User: The target is LolSOBPb from Phlebotominae.

Target sequence: MRYQYFILFAFFFLAYQTRAESPQRKCLRELEGTQVNCITYCTYNHYGFTNKNYKITKKHIEKFRDILIEYKAIPLSDNSKITNHIKACAKKAKSKVSNTTEEKCEKLVEYYKCVVDGKTLSWNLYAKVIDKYDKTFNV

Starting minibinder: MTAKEFAKRFKELGKKEAKGNRKLSTALAIFQEQFMFAEDKEEEERVVRSFQIWLENNGFGDLLKELAS

Predicted starting complex, target first:
């Protein structure tokens, strides 16, 4: 009885002390040194902005938009404008031929760079929002 | 050199060296994001170290030397 409670208490304490990583930290740790070009794919997959097959669906575009609006990088009144912008970037990324994992990863980086264009979405606003959203995850 | 000084130089010199080089352009874009996410000096230094290793491993050793000079 006491032995079982000690094990459960120790488990809770260890889980609390070894906080789960955010996607940004996990992806950096797993890909640093050799595969940094895949970090965007890795984080965007966790965020719901792409699937595991490097595809950007309507659901993923809407999730990206919703996060930008929820965290106030984009006002709600600009819902259609940001949706159309992200959709155009996704279409542009889709049109590129990609056969290797490296090419597919780089396609997602081009998607990110297209969305964060300094006009429709500034890098500073994007970075603040994604940093907050990233920290809501325990992966 | 501090991690912040390296980051500023990588951003400036990396833009020039990234012209016509998709691999480096991609890495620079990711570096800027990862460095912004770093919460303290230790994390900033880890991000810098990670990308220094990447630069060396991917044929950008001359750029790395210039950035660190």
């Amino acid at each position: 009885m006491r032995y079982q409670y000690f094990i459960l208490f120790a488990f809770f304490f260890l889980a609390y002390q070894t906080r789960a990583e955010s996607p940004q930290r996990k992806c950096l740790r797993e890909l640093e040194g050799t595969q940094v070009n895949c970090i965007t794919y890795c984080t965007y997959n966790h965020y719901g902005f792409t699937n595991k097959n490097y595809k950007i669906t309507k659901k993923h575009i809407e999730k990206f938009r919703d996060i930008l609006i929820e965290y106030k990088a984009i006002p709600l009144s600009d819902n259609s404008k940001i949706t159309n912008h992200i959709k155009a970037c996704a279409k542009k990324a889709k049109s590129k031929v990609s056969n290797t994992t490296e090419e597919k990863c780089e396609k997602l980086v081009e998607y990110y760079k297209c969305v964060v264009d300094g006009k429709t979405l500034s890098w500073n606003l994007y970075a603040k929002v994604i940093d907050k959203y990233d920290k809501t995850f325990n992966v | 050199m501090t991690a912040k000084e390296f980051a500023k130089r990588f951003k400036e010199l990396g833009k020039k060296e990234a012209k016509g080089n998709r691999k480096l352009s991609t890495a620079l874009a990711i570096f800027q994001e990862q460095f912004m996410f770093a919460e303290d000096k230790e994390e900033e230094e880890r991000v810098v170290r990670s990308f220094q290793i990447w630069l060396e491993n991917n044929g950008f050793g001359d750029l790395l030397k210039e950035l660190a000079s």

Expert: All structures and binding outcomes here are computed predictions, not laboratory measurements.

User: The first round pairs T26K with Q34H in the binder's second helix. T26 rests against target N37 and V109, and Q34 hydrogen-bonds to target Q24. How does this compare with the start, our initial reference?

Expert: It probably underperforms the reference. No reliable binding pose emerges, so contacts cannot tell us which replacement is responsible.

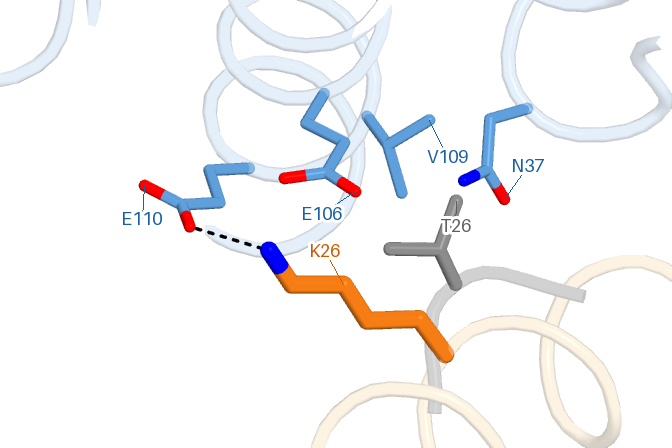
T26K beside target N37, E106 and V109, with the old side chain gray, the new one orange and target residues blue. In every panel, a dashed line is a polar contact in that particular model; the text follows the consensus of the predictions, so the two can differ.

User: Next come I30N and F51I. I30 touches target N37, I39 and V109, while F51, in helix 3, touches target V36. Is this variant worse?

Expert: Yes, it is predicted to be worse, and its placement is uncertain. Asparagine may suit the nonpolar patch poorly, though its effect cannot be separated from losing the ring at 51.

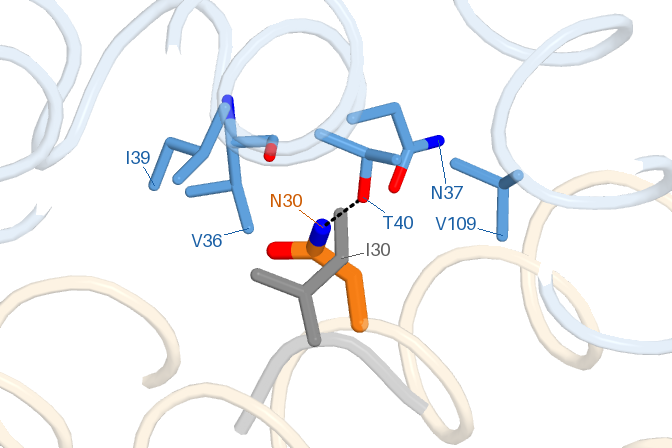
I30N near target N37, I39 and V109.

User: Binder F37, in helix 2, lies against target Q24, I130 and D131. Does F37N strengthen or weaken binding?

Expert: It is predicted to weaken it, leaving no dependable pose. A small polar amide probably cannot cover the surface around target I130 as the aromatic ring does.

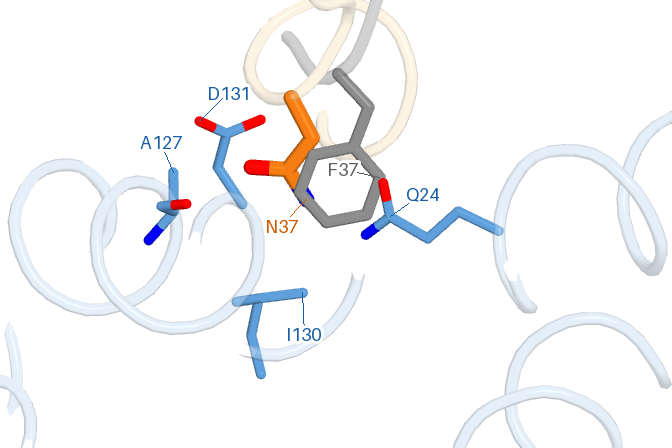
F37N near target Q24, I130 and D131.

User: K23N with F37K replaces that same ring and a helix 2 lysine that forms a salt bridge with target E102. Stronger or weaker?

Expert: Weaker, by prediction, with no clear docking arrangement. A charge in place of the ring is a plausible cause, but losing the salt bridge could also contribute.

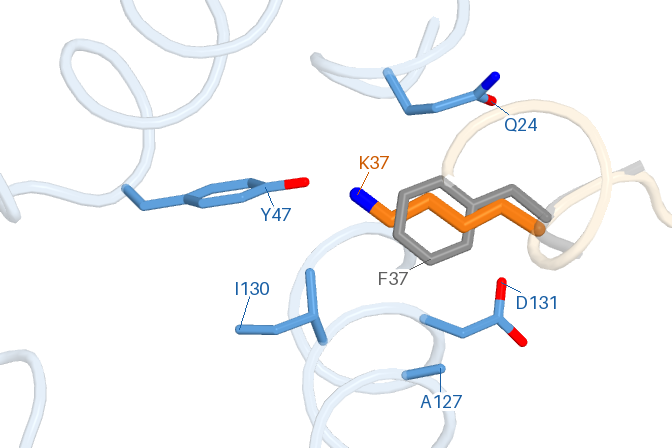
F37K, overlaid on the earlier design's pose, near target Q24, A127 and I130.

User: Suppose we swap in T26A and E39Y. T26 touches target N37 and V109, and the binder's loop residue E39 pairs with target K135. Is that an upgrade?

Expert: Yes, a large predicted upgrade, and it becomes the reference. A26 nestles against target E106 and V109, while Y39 only grazes target R25. The backbones of binder K23 and A27 gain hydrogen bonds to target N37, although binder S50 loses its bond to target E32. The smaller alanine may let helix 2 sit closer, but neither replacement is tested alone.

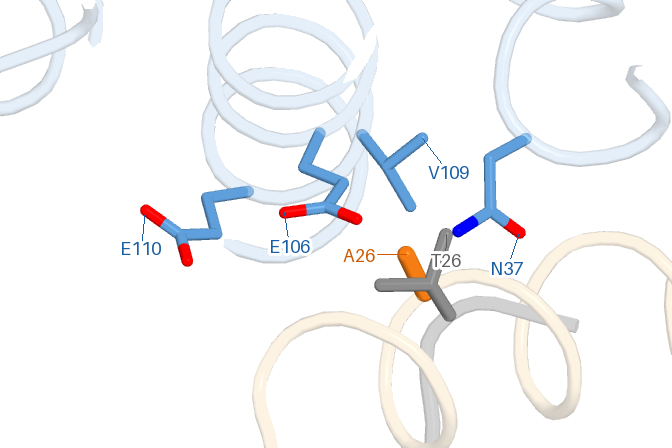
T26A near target N37, E106 and V109.

User: Binder K23 now bonds to target N37 through its backbone and still pairs with target E102. Is binding preserved with K23S?

Expert: Preserved and improved in the prediction, so K23S carries forward. Serine keeps the backbone bond and hydrogen-bonds to target N37, E102 and E106. Neighbouring binder R22 gains a bond to the backbone of target V97 and contact with E106. A short polar side chain seems to fit here better than a long charged one.

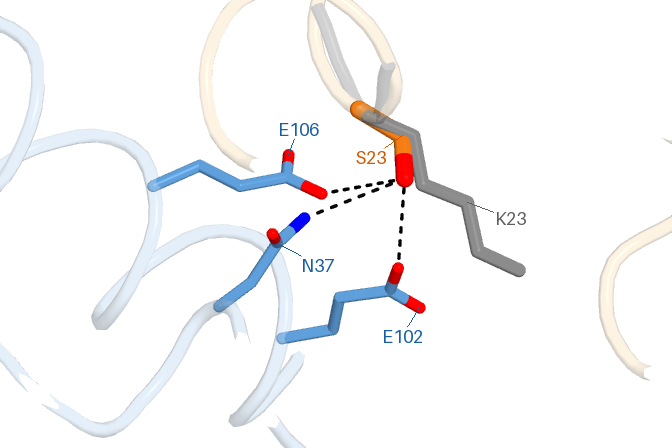
K23S near target N37, E102 and E106.

User: Binder W54, in helix 3, covers target T34 and V36. Evaluate W54N against the reference.

Expert: It probably underperforms by a wide margin. N54 still touches target V36 and hydrogen-bonds to the target backbone at G33 and T34. Binder S50 and N57 also gain bonds, but R22 and S23 lose theirs to target V97 and E106, respectively. The new polar contacts apparently cannot make up for tryptophan's broad surface against this loop.

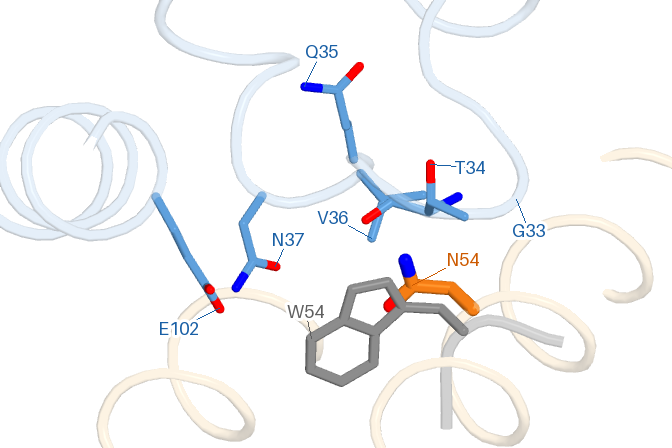
W54N near target G33, T34 and V36.

User: I30V trims the binder side chain that touches target N37, I39 and V109. Is it worse than the reference?

Expert: No, it is predicted to be better, and becomes the reference. Valine keeps target I39 and V109 while giving up N37, and binder R22 gains a salt bridge to target E106. Removing one carbon may ease crowding while preserving the nonpolar contact.

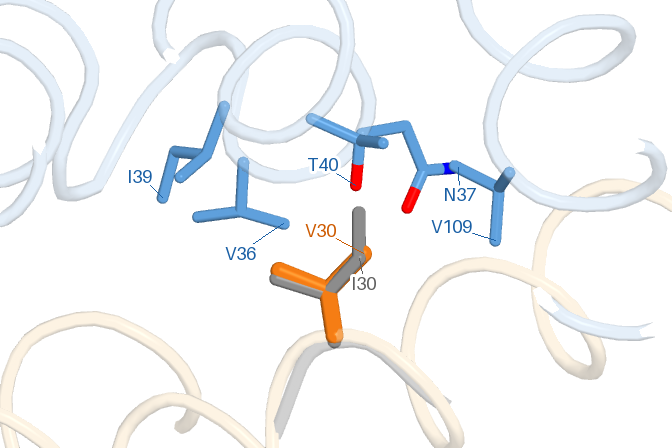
I30V near target N37, I39 and V109.

User: Binder Q34 hydrogen-bonds to target Q24 and leans on target I39. Would Q34D strengthen or weaken binding?

Expert: It is predicted to weaken it greatly, and no trustworthy pose results. Aspartate may be too short to reach target Q24, and would bring a charge beside nonpolar I39.

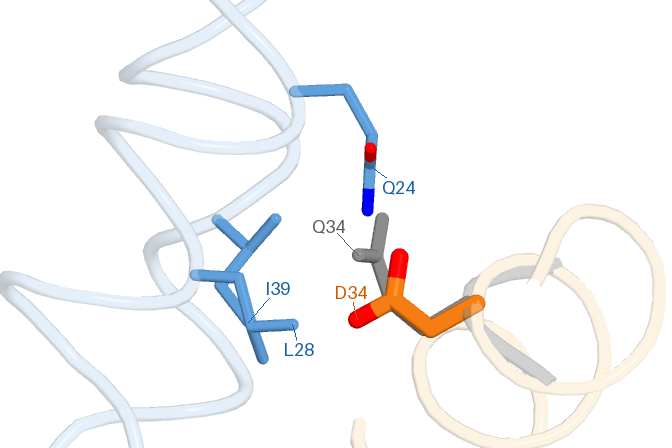
Q34D, overlaid on the earlier design's pose, near target Q24, L28 and I39.

User: This round combines M36A, F51H and L67I. M36 in helix 2 touches target W123, F51 touches target V36, and L67 in helix 4 has no consistent target contact. Stronger or weaker?

Expert: Stronger, as modelled, and all three carry forward. A36 and H51 keep the same partners, and I67 still makes no lasting contact. The contacts therefore do not explain the gain, and no single replacement can take the credit.

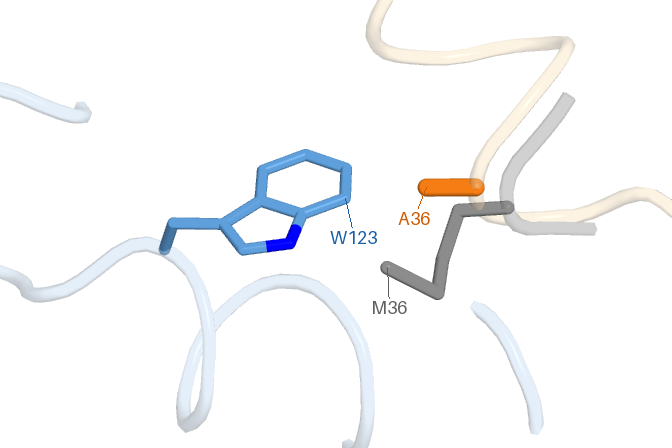
M36A beside target W123.

User: Suppose we introduce F37S and Y39F. F37 now sits against target Q24, A127 and I130, while Y39 brushes target R25. Would that be an upgrade?

Expert: No, a steep predicted downgrade, with no well-defined complex. Losing the ring at 37 is the likelier cause, given the F37N result and how little Y39 touches.

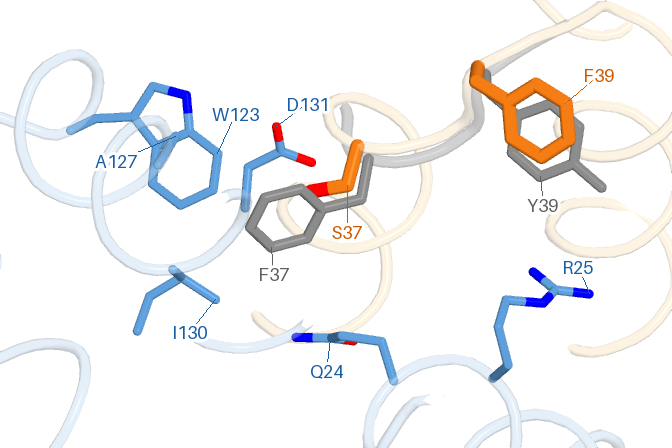
F37S and Y39F, overlaid on the earlier design's pose, near target Q24, R25, A127 and I130.

User: Binder S23 hydrogen-bonds to target E106 and, through its backbone, to target N37. Does S23N preserve binding?

Expert: Yes, predicted binding is essentially preserved, and the reference keeps serine. Asparagine retains the backbone bond but loses the one to target E106. That suggests compact size and the backbone contact matter more than this particular side-chain bond.

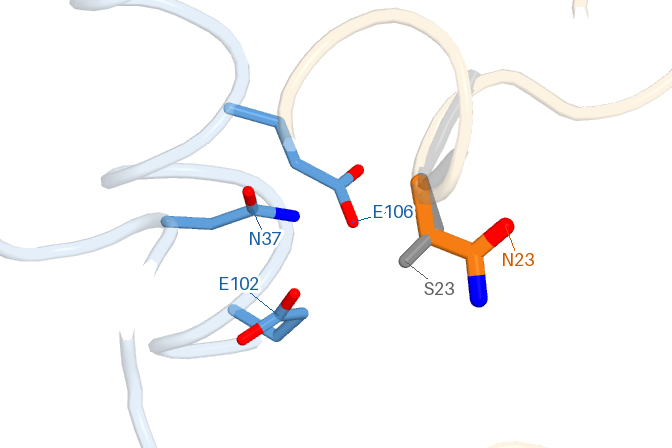
S23N near target N37, E102 and E106.

User: Binder A26 meets target E106 and V109, and V30 meets target I39 and V109. How does A26Y with V30F compare with the reference?

Expert: It probably falls far short, and cannot be placed with confidence. Two aromatic rings may hold helix 2 away from the surface around target V109, though either alone might be responsible.

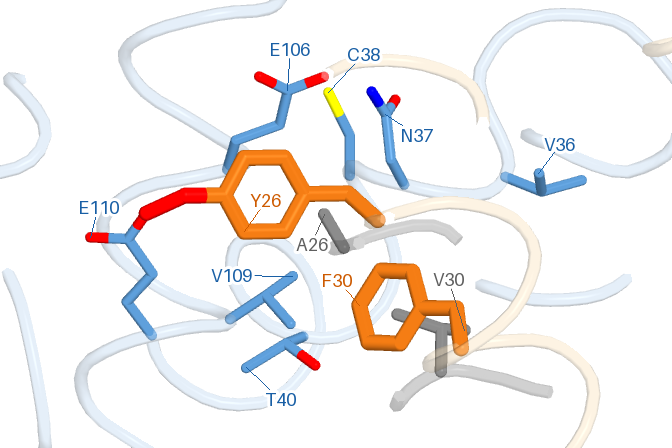
A26Y and V30F near target N37, E106 and V109.

User: Consider R22V, A27L and E33D, all in helix 2. R22 bonds to the backbone of target V97 and pairs with target E110, A27's backbone bonds to target N37, and E33 touches target Y112. Is this variant worse?

Expert: Yes, far worse in the prediction, with no convincing pose. Valine cannot form arginine's salt bridge, leucine may crowd target N37, and aspartate has less reach than glutamate. Any of these could contribute.

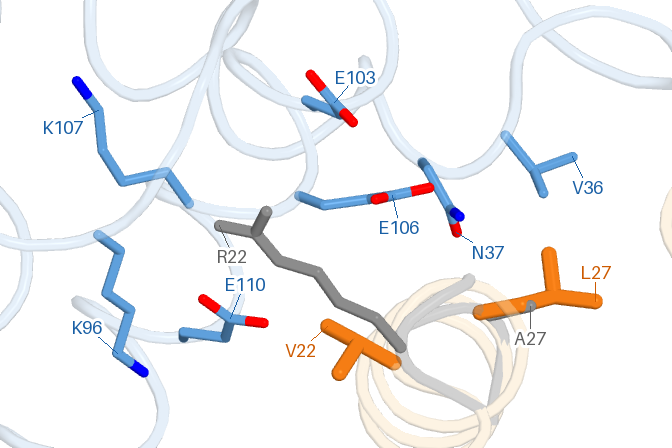
R22V and A27L, overlaid on the earlier design's pose, near target N37, E106 and E110.

User: Take A27S alone, at the alanine whose backbone bonds to target N37. Does it strengthen or weaken binding?

Expert: Neither; predicted binding stays about the same, so alanine remains. Serine keeps the backbone bond, and its hydroxyl seems small enough to fit without adding a useful contact.

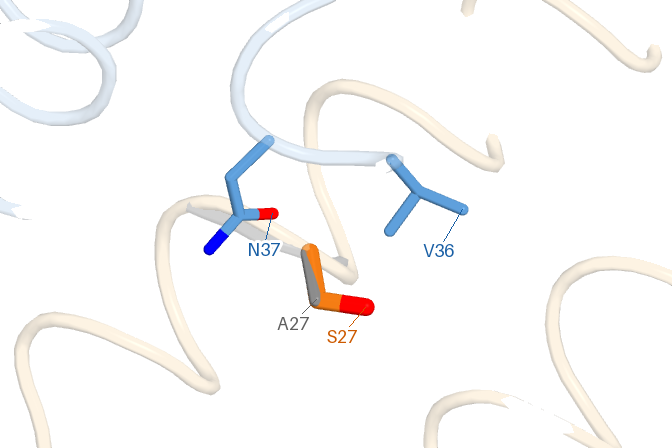
A27S near target V36 and N37.

User: Now combine A36K, R46M and I53E. A36 touches target W123. In helix 3, R46 forms a salt bridge with target E32 near the like-charged target R25, and I53 rests on target G33. Stronger or weaker?

Expert: Weaker, according to the prediction. K36 and E53 keep the same partners, M46 touches target L28 and E32, and binder V47 gains contact with L28. Losing the salt bridge and putting charges at two nonpolar contacts may outweigh the added packing and reduced repulsion, but the effects are not isolated.

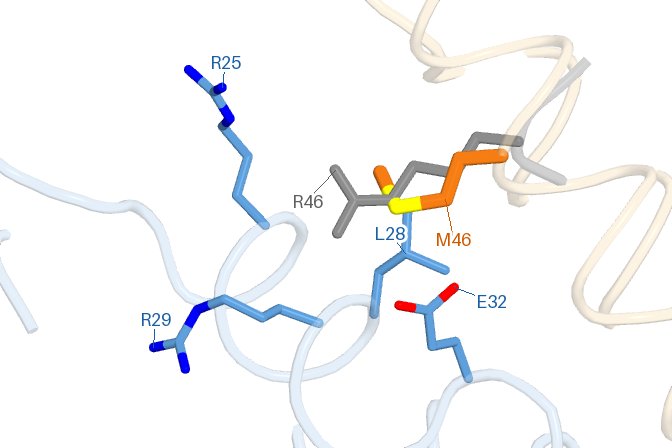
R46M near target R25, L28 and E32.

User: Suppose A27R goes in, where the binder backbone bonds to target N37. Is that an upgrade?

Expert: No, a large predicted downgrade, without a reliable pose. Since alanine and serine both fit, arginine is probably too bulky for this close approach, and its charge may add to the cost.

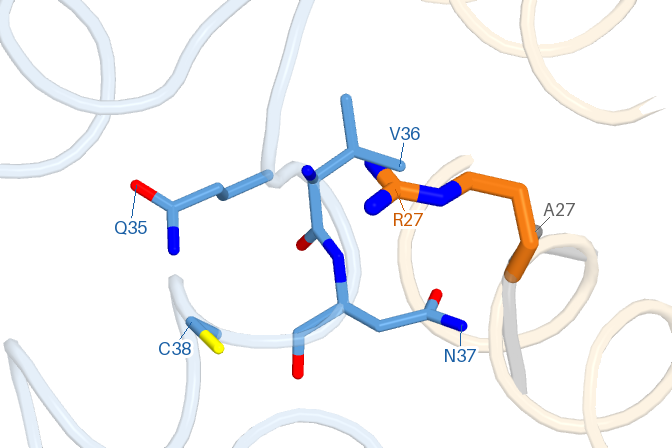
A27R, overlaid on the earlier design's pose, near target V36, N37 and C38.

User: Which design ranks best overall?

Expert: The one carrying K23S, T26A, I30V, M36A, E39Y, F51H and L67I. It is predicted to bind far better than the start, with a confidently modelled interface.

Its sequence is: MTAKEFAKRFKELGKKEAKGNRSLSAALAVFQEQFAFAYDKEEEERVVRSHQIWLENNGFGDLLKEIAS

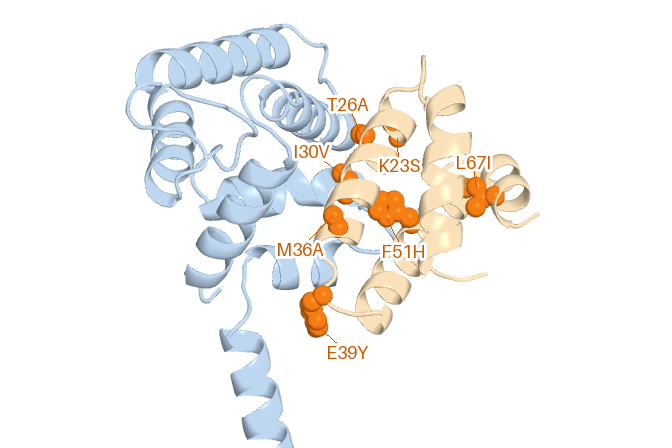
The whole final complex, with the target pale blue, the binder pale orange and side chains that differ from the start as orange spheres.

User: What does this target want from a binder?

Expert: The predictions favor compact side chains where helix 2 passes target N37 and V109: serine or asparagine at 23, alanine or serine at 27, valine at 30 and probably alanine at 26. Around these, they favor large aromatics, with binder F37 against target A127 and I130 and binder W54 against target V36, plus a neutral glutamine at 34 reaching target Q24.

The salt bridges from binder R22 to target E110 and from binder R46 to target E32 look worth keeping, although that evidence comes from combined replacements, as does the support for binder A36 and H51. The predictions argue against bulky residues at 27 and probably at 26 and 30, aspartate at 34, and trading the rings at 37 or 54 for small polar side chains.